# Reading an antibody interface with CheY, replacement by replacement

The surface covered by this antibody Fv lay on CheY, a chemotaxis protein from Acidobacteriota. It comprised a helix near the N-terminus, bearing both hydrophobic and charged side chains, the neighbouring loops and the start of the C-terminal helix.

Target sequence: MPRILVIDDSALMREVLGRHLEKAGFDVEAWMPDSVFEVSERLAATKPDLVLCDYQMPGVNGLSVAKMALKADPRPKVVVLTAFRDPEIEANLKKFGVARVLHKPLKAAPLIEALQEILQASSA

Starting Fv: VH: QVQLVESGGGVVQPGRSLRLSCAASGFTFSDAFMHWVRQAPGKGLEWVAVILSRGGDTYSVDSVKGRFTISRDNSKNTLFLQMNSLRAEDTAVYYCAKSDLDLDTGTWAMVWGQGTTVTVSS VL: QSVLTQPPSVSAAPGQKVTISCSGSSSIIGGNYLSWYQQLPGTAPKLLIYDASSRASGIPDRFSGSKSGTSTTLGITGLQTGDEADYYCGTYVESNDRYVFGGGTKLTVL

Predicted structure:
């Protein structure tokens, strides 16, 4: 059962994403860090296969969170959620090794399919 | 079929309290976000508060903070709004609503009850 | 306290088309899950459109929604006298876990 760590500043969004991903067969943990420096410790404890991280979070830079997640050992796949299309931001995220950038509003089937593709491609 | 039936409205004097109830059926209540939305006479809709399905976390509009408390009893499929220190401007029809939590069929899309009327006057 | 802007009223003749706009800041509207509600006189609101453009179950295809940047529109074609109602946009605001409604638009069918 692949493990996903959801990082999002919205409590309602963490609950909605958690529910959909659990129904799809993922082991889900949802969290909002107080600072980017907490990310490494949480990844070491959780050991997720994938991090699903919101880009725009008050007080915590989503790019910095993604960079910290990409430094973890074992290294998870990192997927970033964004409310807006900005080709410069998207290109920068992919440059640092983010596997995919997804755009809100999300639909369950495309979200789950994208995550399954990312996880299966690396283990195939 | 989702049913939401509000009760507990009435006429009260300023400074008094009322407790609204909403009886829910036709869905898994413990899996839903529940809201109160109000509408003053001749005015638009104003979102009042939400309570999450899991840990009881709540959020509300600033004008009611410290006076109104949203709560739920999942064993009885019932949502509540405790309204203290009522003011004339709280006069409204109060609607119970649930959010759809399915990303495919409309997350945050509200399904509404018929409302209960609160009148605050001296 | 609503940061969503709608025209206060619109009107058209039976059979014609109207559009109702809903606009706000990018932090409120962009990417957020926006819905449209119909409130017939003396009744509770009813969901028409969710996720900016998806019709709720049982809503005729005369009702449509679209989004462009920080602006969304509700379109109603083939107007009927039964379409006279107040129409509200509403959206979830992720930054503070709150919901907001527009001020409403009164549709008159002349």

All structures, and all verdicts on binding, were computed rather than measured. Each candidate was built on the template, meaning the best design so far. Binder residues are marked heavy or light, and residues without a chain label belong to CheY. Numbering is sequential along each chain.

## Heavy S53Y + heavy D104G

Heavy S53Y + heavy D104G gave a binder predicted to be far poorer than the template. The serine had hydrogen-bonded to target E15 and R19, whereas tyrosine only rested against them. Glycine gave up the aspartate's hydrogen bond to the A108 backbone, and heavy L103 lost its V16 contact and its backbone bond to H20. Either replacement could have been responsible.

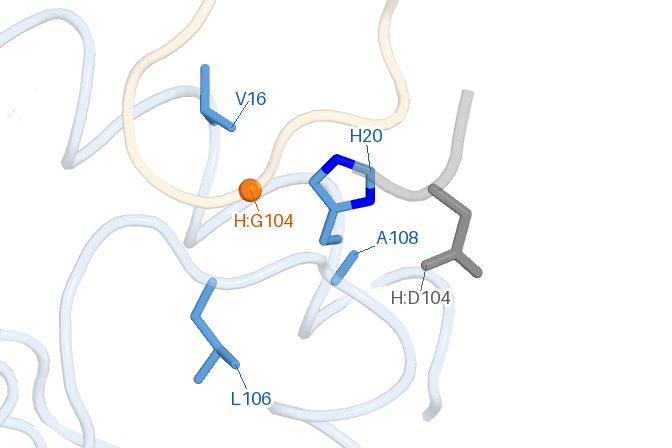
Heavy D104G near target V16, H20, L106 and A108, with the old binder laid onto the new pose (old side chain gray, new orange, target blue). Only one of the repeated predictions is pictured each time, with dashes for its possible hydrogen bonds; only those that persist from model to model count as bonds in the text.

## Heavy F33V

When introduced into this binder, heavy F33V impaired predicted binding. The CDR-H1 phenylalanine had lain across L12, E15 and V16 on the target helix, while valine reached only L12. The shorter side chain probably left too much of that helix uncovered.

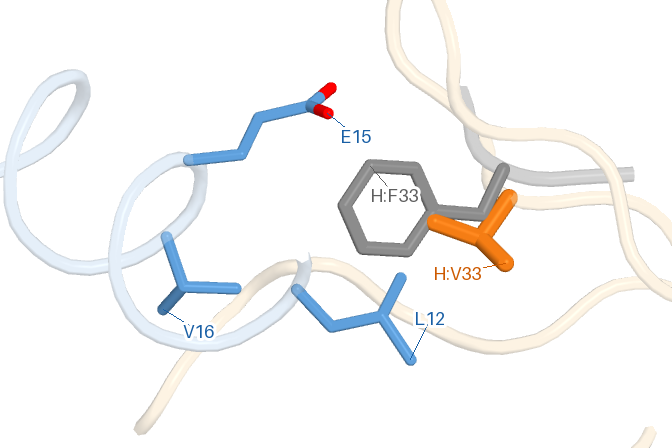
Heavy F33V with target L12, E15 and V16.

## Light Y92S + light D97Y

As a result of light Y92S + light D97Y, much of the predicted affinity was lost. Both original CDR-L3 residues had hydrogen-bonded to target S10, and neither successor did. Serine scarcely reached L12, although the new tyrosine bonded to the backbone of A11 and L12. Heavy L52 also came away from those residues, suggesting a disturbed fit at the start of the helix.

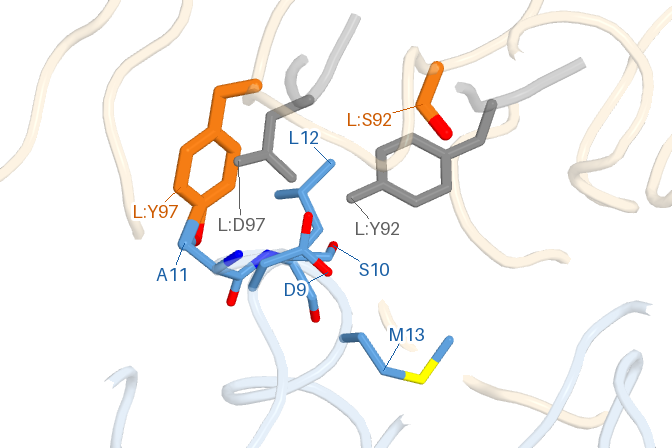
Light Y92S + light D97Y beside the target stretch from D9 to M13.

## Heavy L101A + light E94S

Heavy L101A + light E94S probably made little difference to binding, according to the prediction. Alanine gave up contact with R19 and a backbone hydrogen bond to H20. Serine lost the salt bridge to K104 but also removed a negative charge from near target D8 and D54. That relief, and a new bond from light N32 to the K104 backbone, may have offset the losses. The template stayed unchanged.

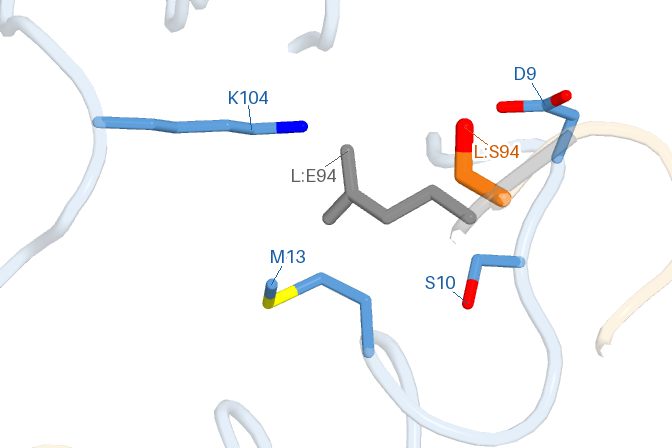
Light E94S with target D9, S10, M13 and K104.

## Heavy R54H + light S26I

In this model, heavy R54H + light S26I appeared to leave the binder about as good as before. Histidine lost the CDR-H2 arginine's salt bridges to E15 and E22, while the CDR-L1 isoleucine settled against F84. Either the bridges were worth little or new packing made up for them. Neither replacement was kept.

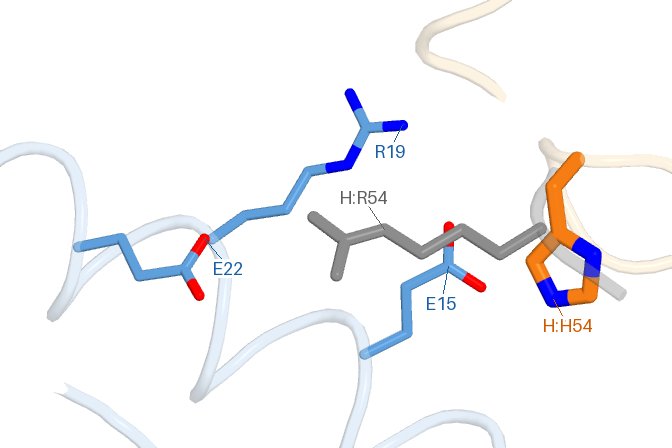
Heavy R54H with target E15, R19 and E22.

## Heavy L103Y

The heavy L103Y variant showed far poorer computed binding. This CDR-H3 leucine had nestled among V16, H20 and K107, with its backbone bonded to H20. Tyrosine merely grazed H20, and neighbouring heavy D104 lost its bond to A108. The larger ring apparently could not take the leucine's place.

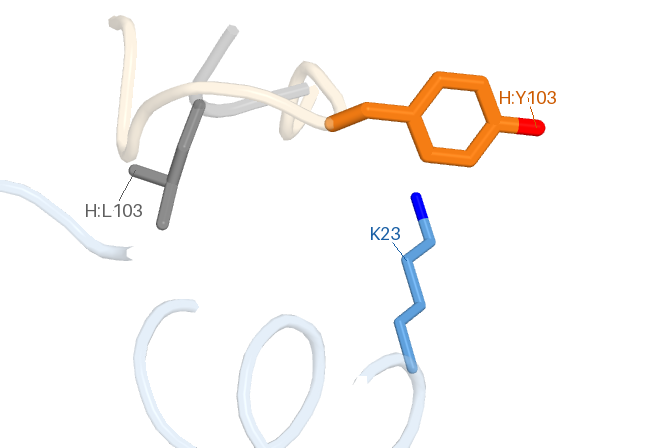
Heavy L103Y near target K23, with the old binder laid onto the new pose.

## Heavy R54S + light E94D

With heavy R54S + light E94D, the binder was predicted to be on par with the template, which was retained. Aspartate preserved the K104 salt bridge and still sat near the like charge of target D54. Serine shed the arginine's salt bridges, a further hint that these contributed little, as is common for charge pairs exposed to water.

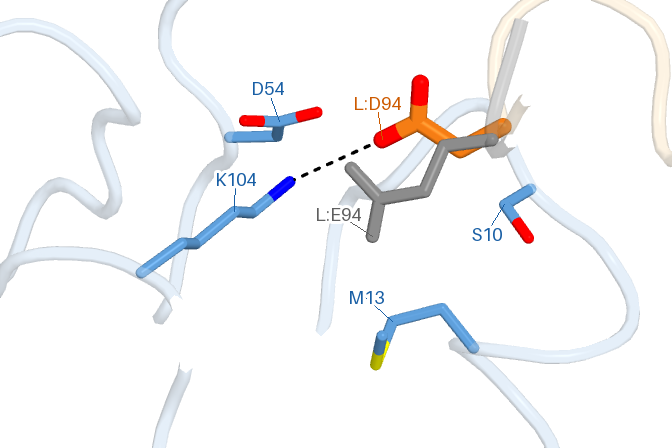
Light E94D with target S10, M13, D54 and K104.

## Heavy T107E

Once introduced, heavy T107E weakened modelled binding. The CDR-H3 threonine had touched V16, but glutamate found no lasting partner, and heavy F33 lost its own V16 contact. A carboxylate was probably a poor neighbour for this hydrophobic spot.

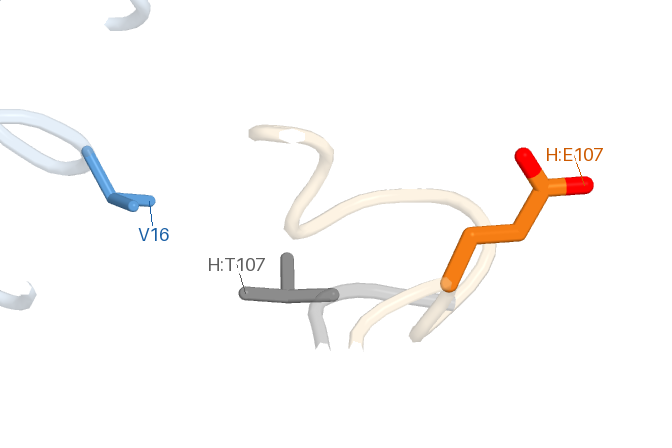
Heavy T107E with target V16.

## Heavy F33N + heavy W108L

Heavy F33N + heavy W108L resulted in a loss of predicted affinity. Asparagine offered a hydrogen bond to E15 in place of the phenylalanine's broad contact with the helix. In CDR-H3, leucine kept the tryptophan's contact with L12 but missed M13. The new polar bond seemingly could not repay the lost hydrophobic coverage.

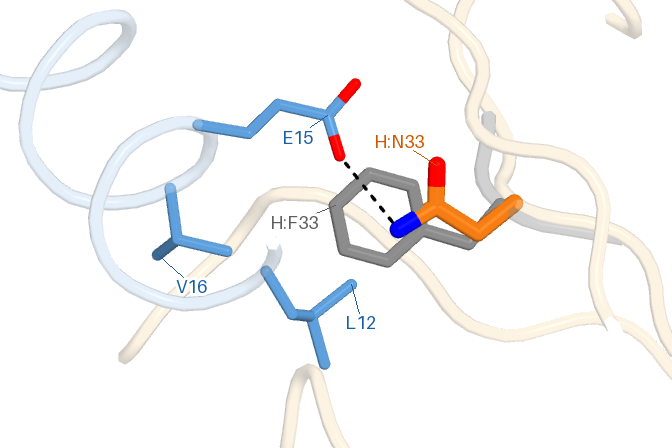
Heavy F33N with target L12, E15 and V16.

## Heavy L103S

Heavy L103S probably impaired binding severely, going by the model. Serine abandoned V16 and H20 and only brushed K107. The heavy D104 bond to A108 and the light D51 salt bridge to K107 went too, suggesting that the leucine's hydrophobic bulk had helped position its neighbours.

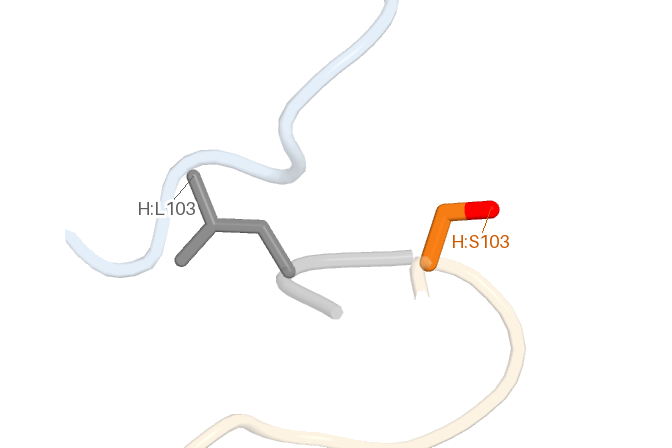
Heavy L103S, with the old binder laid onto the new pose and no target residue close enough to draw.

## Heavy S53R + light D97V

In the model, heavy S53R + light D97V appeared to leave the binder worse at binding CheY. Arginine traded the serine's hydrogen bonds for a salt bridge to E15, but brought positive charge close to R19. Valine touched A11 and L12, yet its side chain could not reproduce the aspartate's bonds to S10 and the A11 backbone. Both trades were plausible costs.

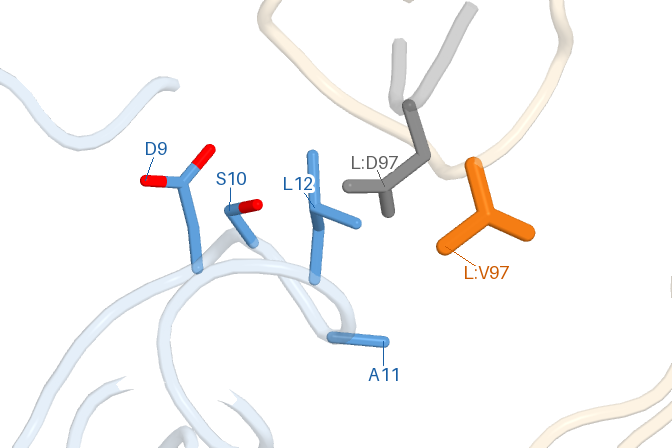
Light D97V with target D9, S10, A11 and L12.

## Heavy L103Q

The heavy L103Q variant showed much weaker predicted binding. Glutamine held none of the leucine's contacts, and the hydrogen bonds from heavy L101 to H20 and heavy D104 to A108 disappeared. Since glutamine is close to leucine in size, its polarity was a likely problem.

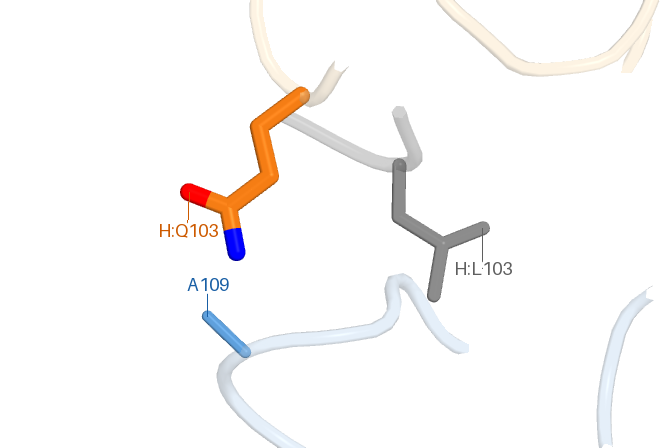
Heavy L103Q near target A109, with the old binder laid onto the new pose.

## Heavy D104Y

Heavy D104Y produced a binder expected to be far poorer than the template. Tyrosine hydrogen-bonded to D8 and lay against L17, L81 and K104, but the aspartate's bond to the A108 backbone was gone. Elsewhere, heavy L52 left A11 and heavy D57 approached the like charge of E15. The new contacts seem to have come with a less favorable pose.

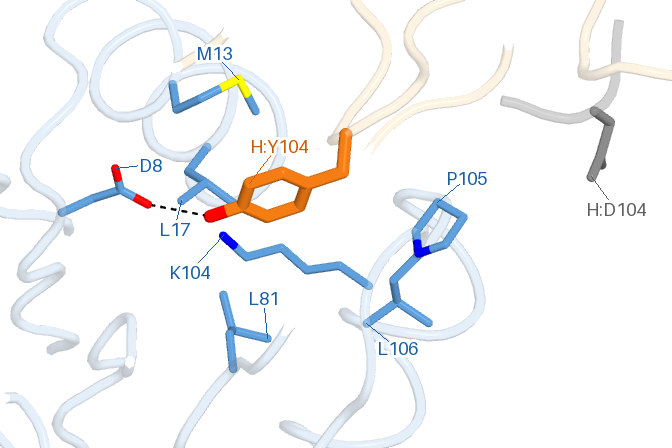
Heavy D104Y among target D8, L17, L81 and K104, with the old binder laid onto the new pose.

## Light Y92H

When placed in this binder, light Y92H improved predicted binding, and the candidate became the template. The local contacts did not explain this, since histidine only skimmed S10 and L12, which tyrosine had engaged. The smaller ring may have let the Fv settle differently: light N32 gained a hydrogen bond to the A83 backbone, the heavy S30 backbone bonded to R19, and heavy L101 reached E15.

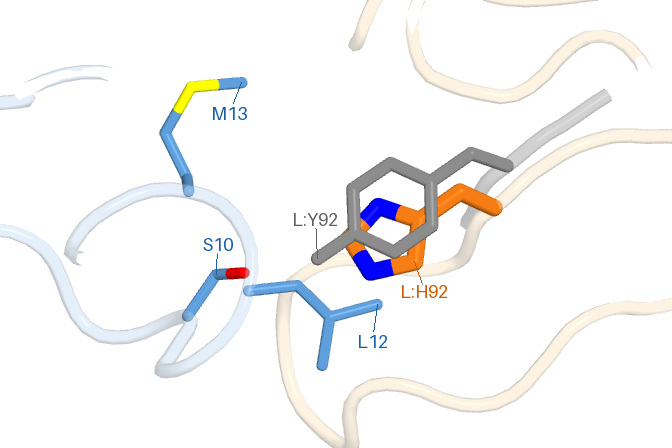
Light Y92H with target S10, L12 and M13.

## Heavy W108F + light E94S

As a result of heavy W108F + light E94S, predicted affinity was gained, and both joined light Y92H in the template. Phenylalanine maintained the tryptophan's contacts with L12 and M13. Serine surrendered the K104 salt bridge but withdrew a negative charge from beside target D8, D9 and D54. Reduced repulsion was plausible, but light E94S had also appeared in a neutral pair, and neither replacement was tried alone.

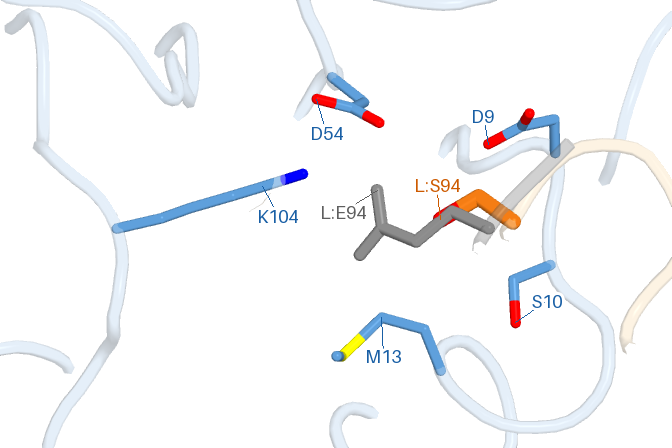
Light E94S with target D9, S10, M13, D54 and K104.

## Light G31R + light D97F

Light G31R + light D97F probably damaged binding greatly, by the computed result. The CDR-L1 glycine had sat at the fringe of A83 and K104, while the aspartate had bonded to S10 and the A11 backbone. This candidate could not be placed reliably on CheY, so its contacts were uncertain. Lost hydrogen bonds or crowding by the larger side chains were only possible explanations.

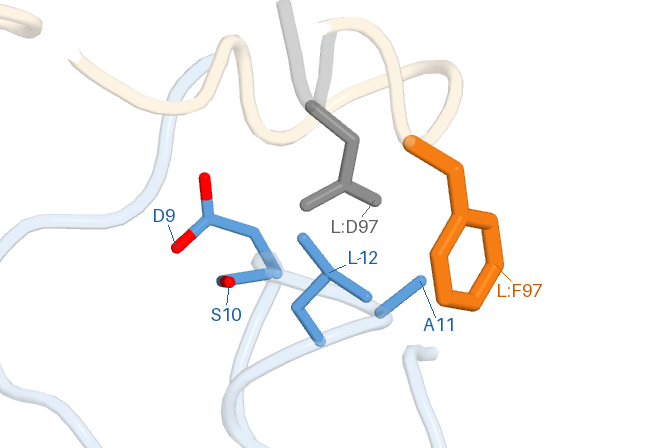
Light D97F with target D9, S10, A11 and L12.

## Heavy F33I + heavy L103I

As modelled, heavy F33I + heavy L103I appeared to leave the binder weaker than the template. Heavy I33 reached only L12, as valine had. Heavy I103 retained H20, L106 and K107 and added A108, but lost V16. With both side chains withdrawn from V16, poorer coverage of the helix was a reasonable explanation, and the pair was dropped.

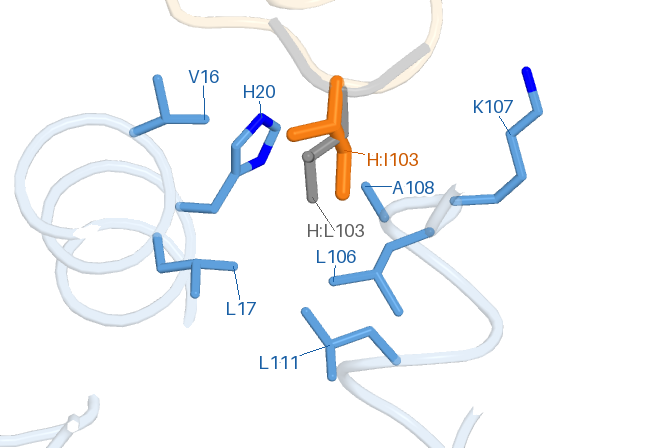
Heavy L103I with target V16, H20, L106, K107 and A108.

## What this CheY surface wanted

The best design carried heavy W108F + light Y92H + light E94S. It was predicted to bind far better than the starting Fv, with a confidently modelled interface.

Final Fv: VH: QVQLVESGGGVVQPGRSLRLSCAASGFTFSDAFMHWVRQAPGKGLEWVAVILSRGGDTYSVDSVKGRFTISRDNSKNTLFLQMNSLRAEDTAVYYCAKSDLDLDTGTFAMVWGQGTTVTVSS VL: QSVLTQPPSVSAAPGQKVTISCSGSSSIIGGNYLSWYQQLPGTAPKLLIYDASSRASGIPDRFSGSKSGTSTTLGITGLQTGDEADYYCGTHVSSNDRYVFGGGTKLTVL

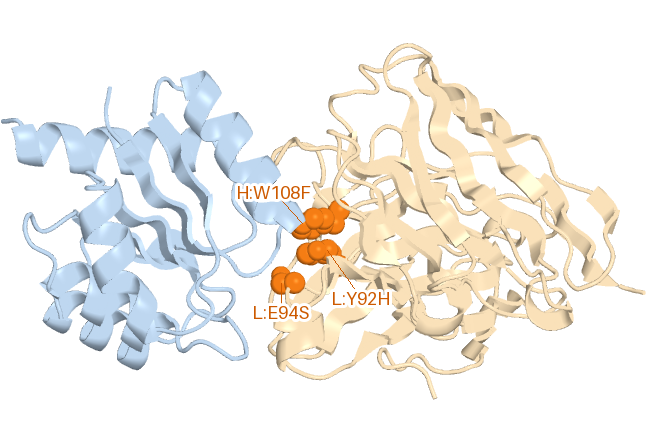
The final complex, with CheY pale blue, the Fv pale orange and the side chains of heavy W108F + light Y92H + light E94S as orange spheres.

The predictions favored hydrophobic coverage of target L12, M13 and V16, supplied by phenylalanines at heavy 33 and heavy 108 and an uncharged threonine at heavy 107. They strongly favored leucine at heavy 103, between V16, H20, L106 and K107, over tyrosine, serine or glutamine.

Around that core, they favored aspartates at heavy 104 and light 97, which bonded to the backbone of A108 and A11 respectively. Both target residues begin helices, where free backbone amides typically welcome a carboxylate. Small, polar heavy S53 bonded to E15, though it and light D97 were only ever replaced in pairs. Histidine was preferred to tyrosine at light 92 and bonded to S10 in the final model. Neutral serine was acceptable at light 94, near the target's acidic cluster, and heavy 54 appeared tolerant of change.

The predictions argued against shrinking heavy F33, putting negative charge beside V16, or exchanging the backbone-binding aspartates for bulky or hydrophobic residues, even when those made new contacts.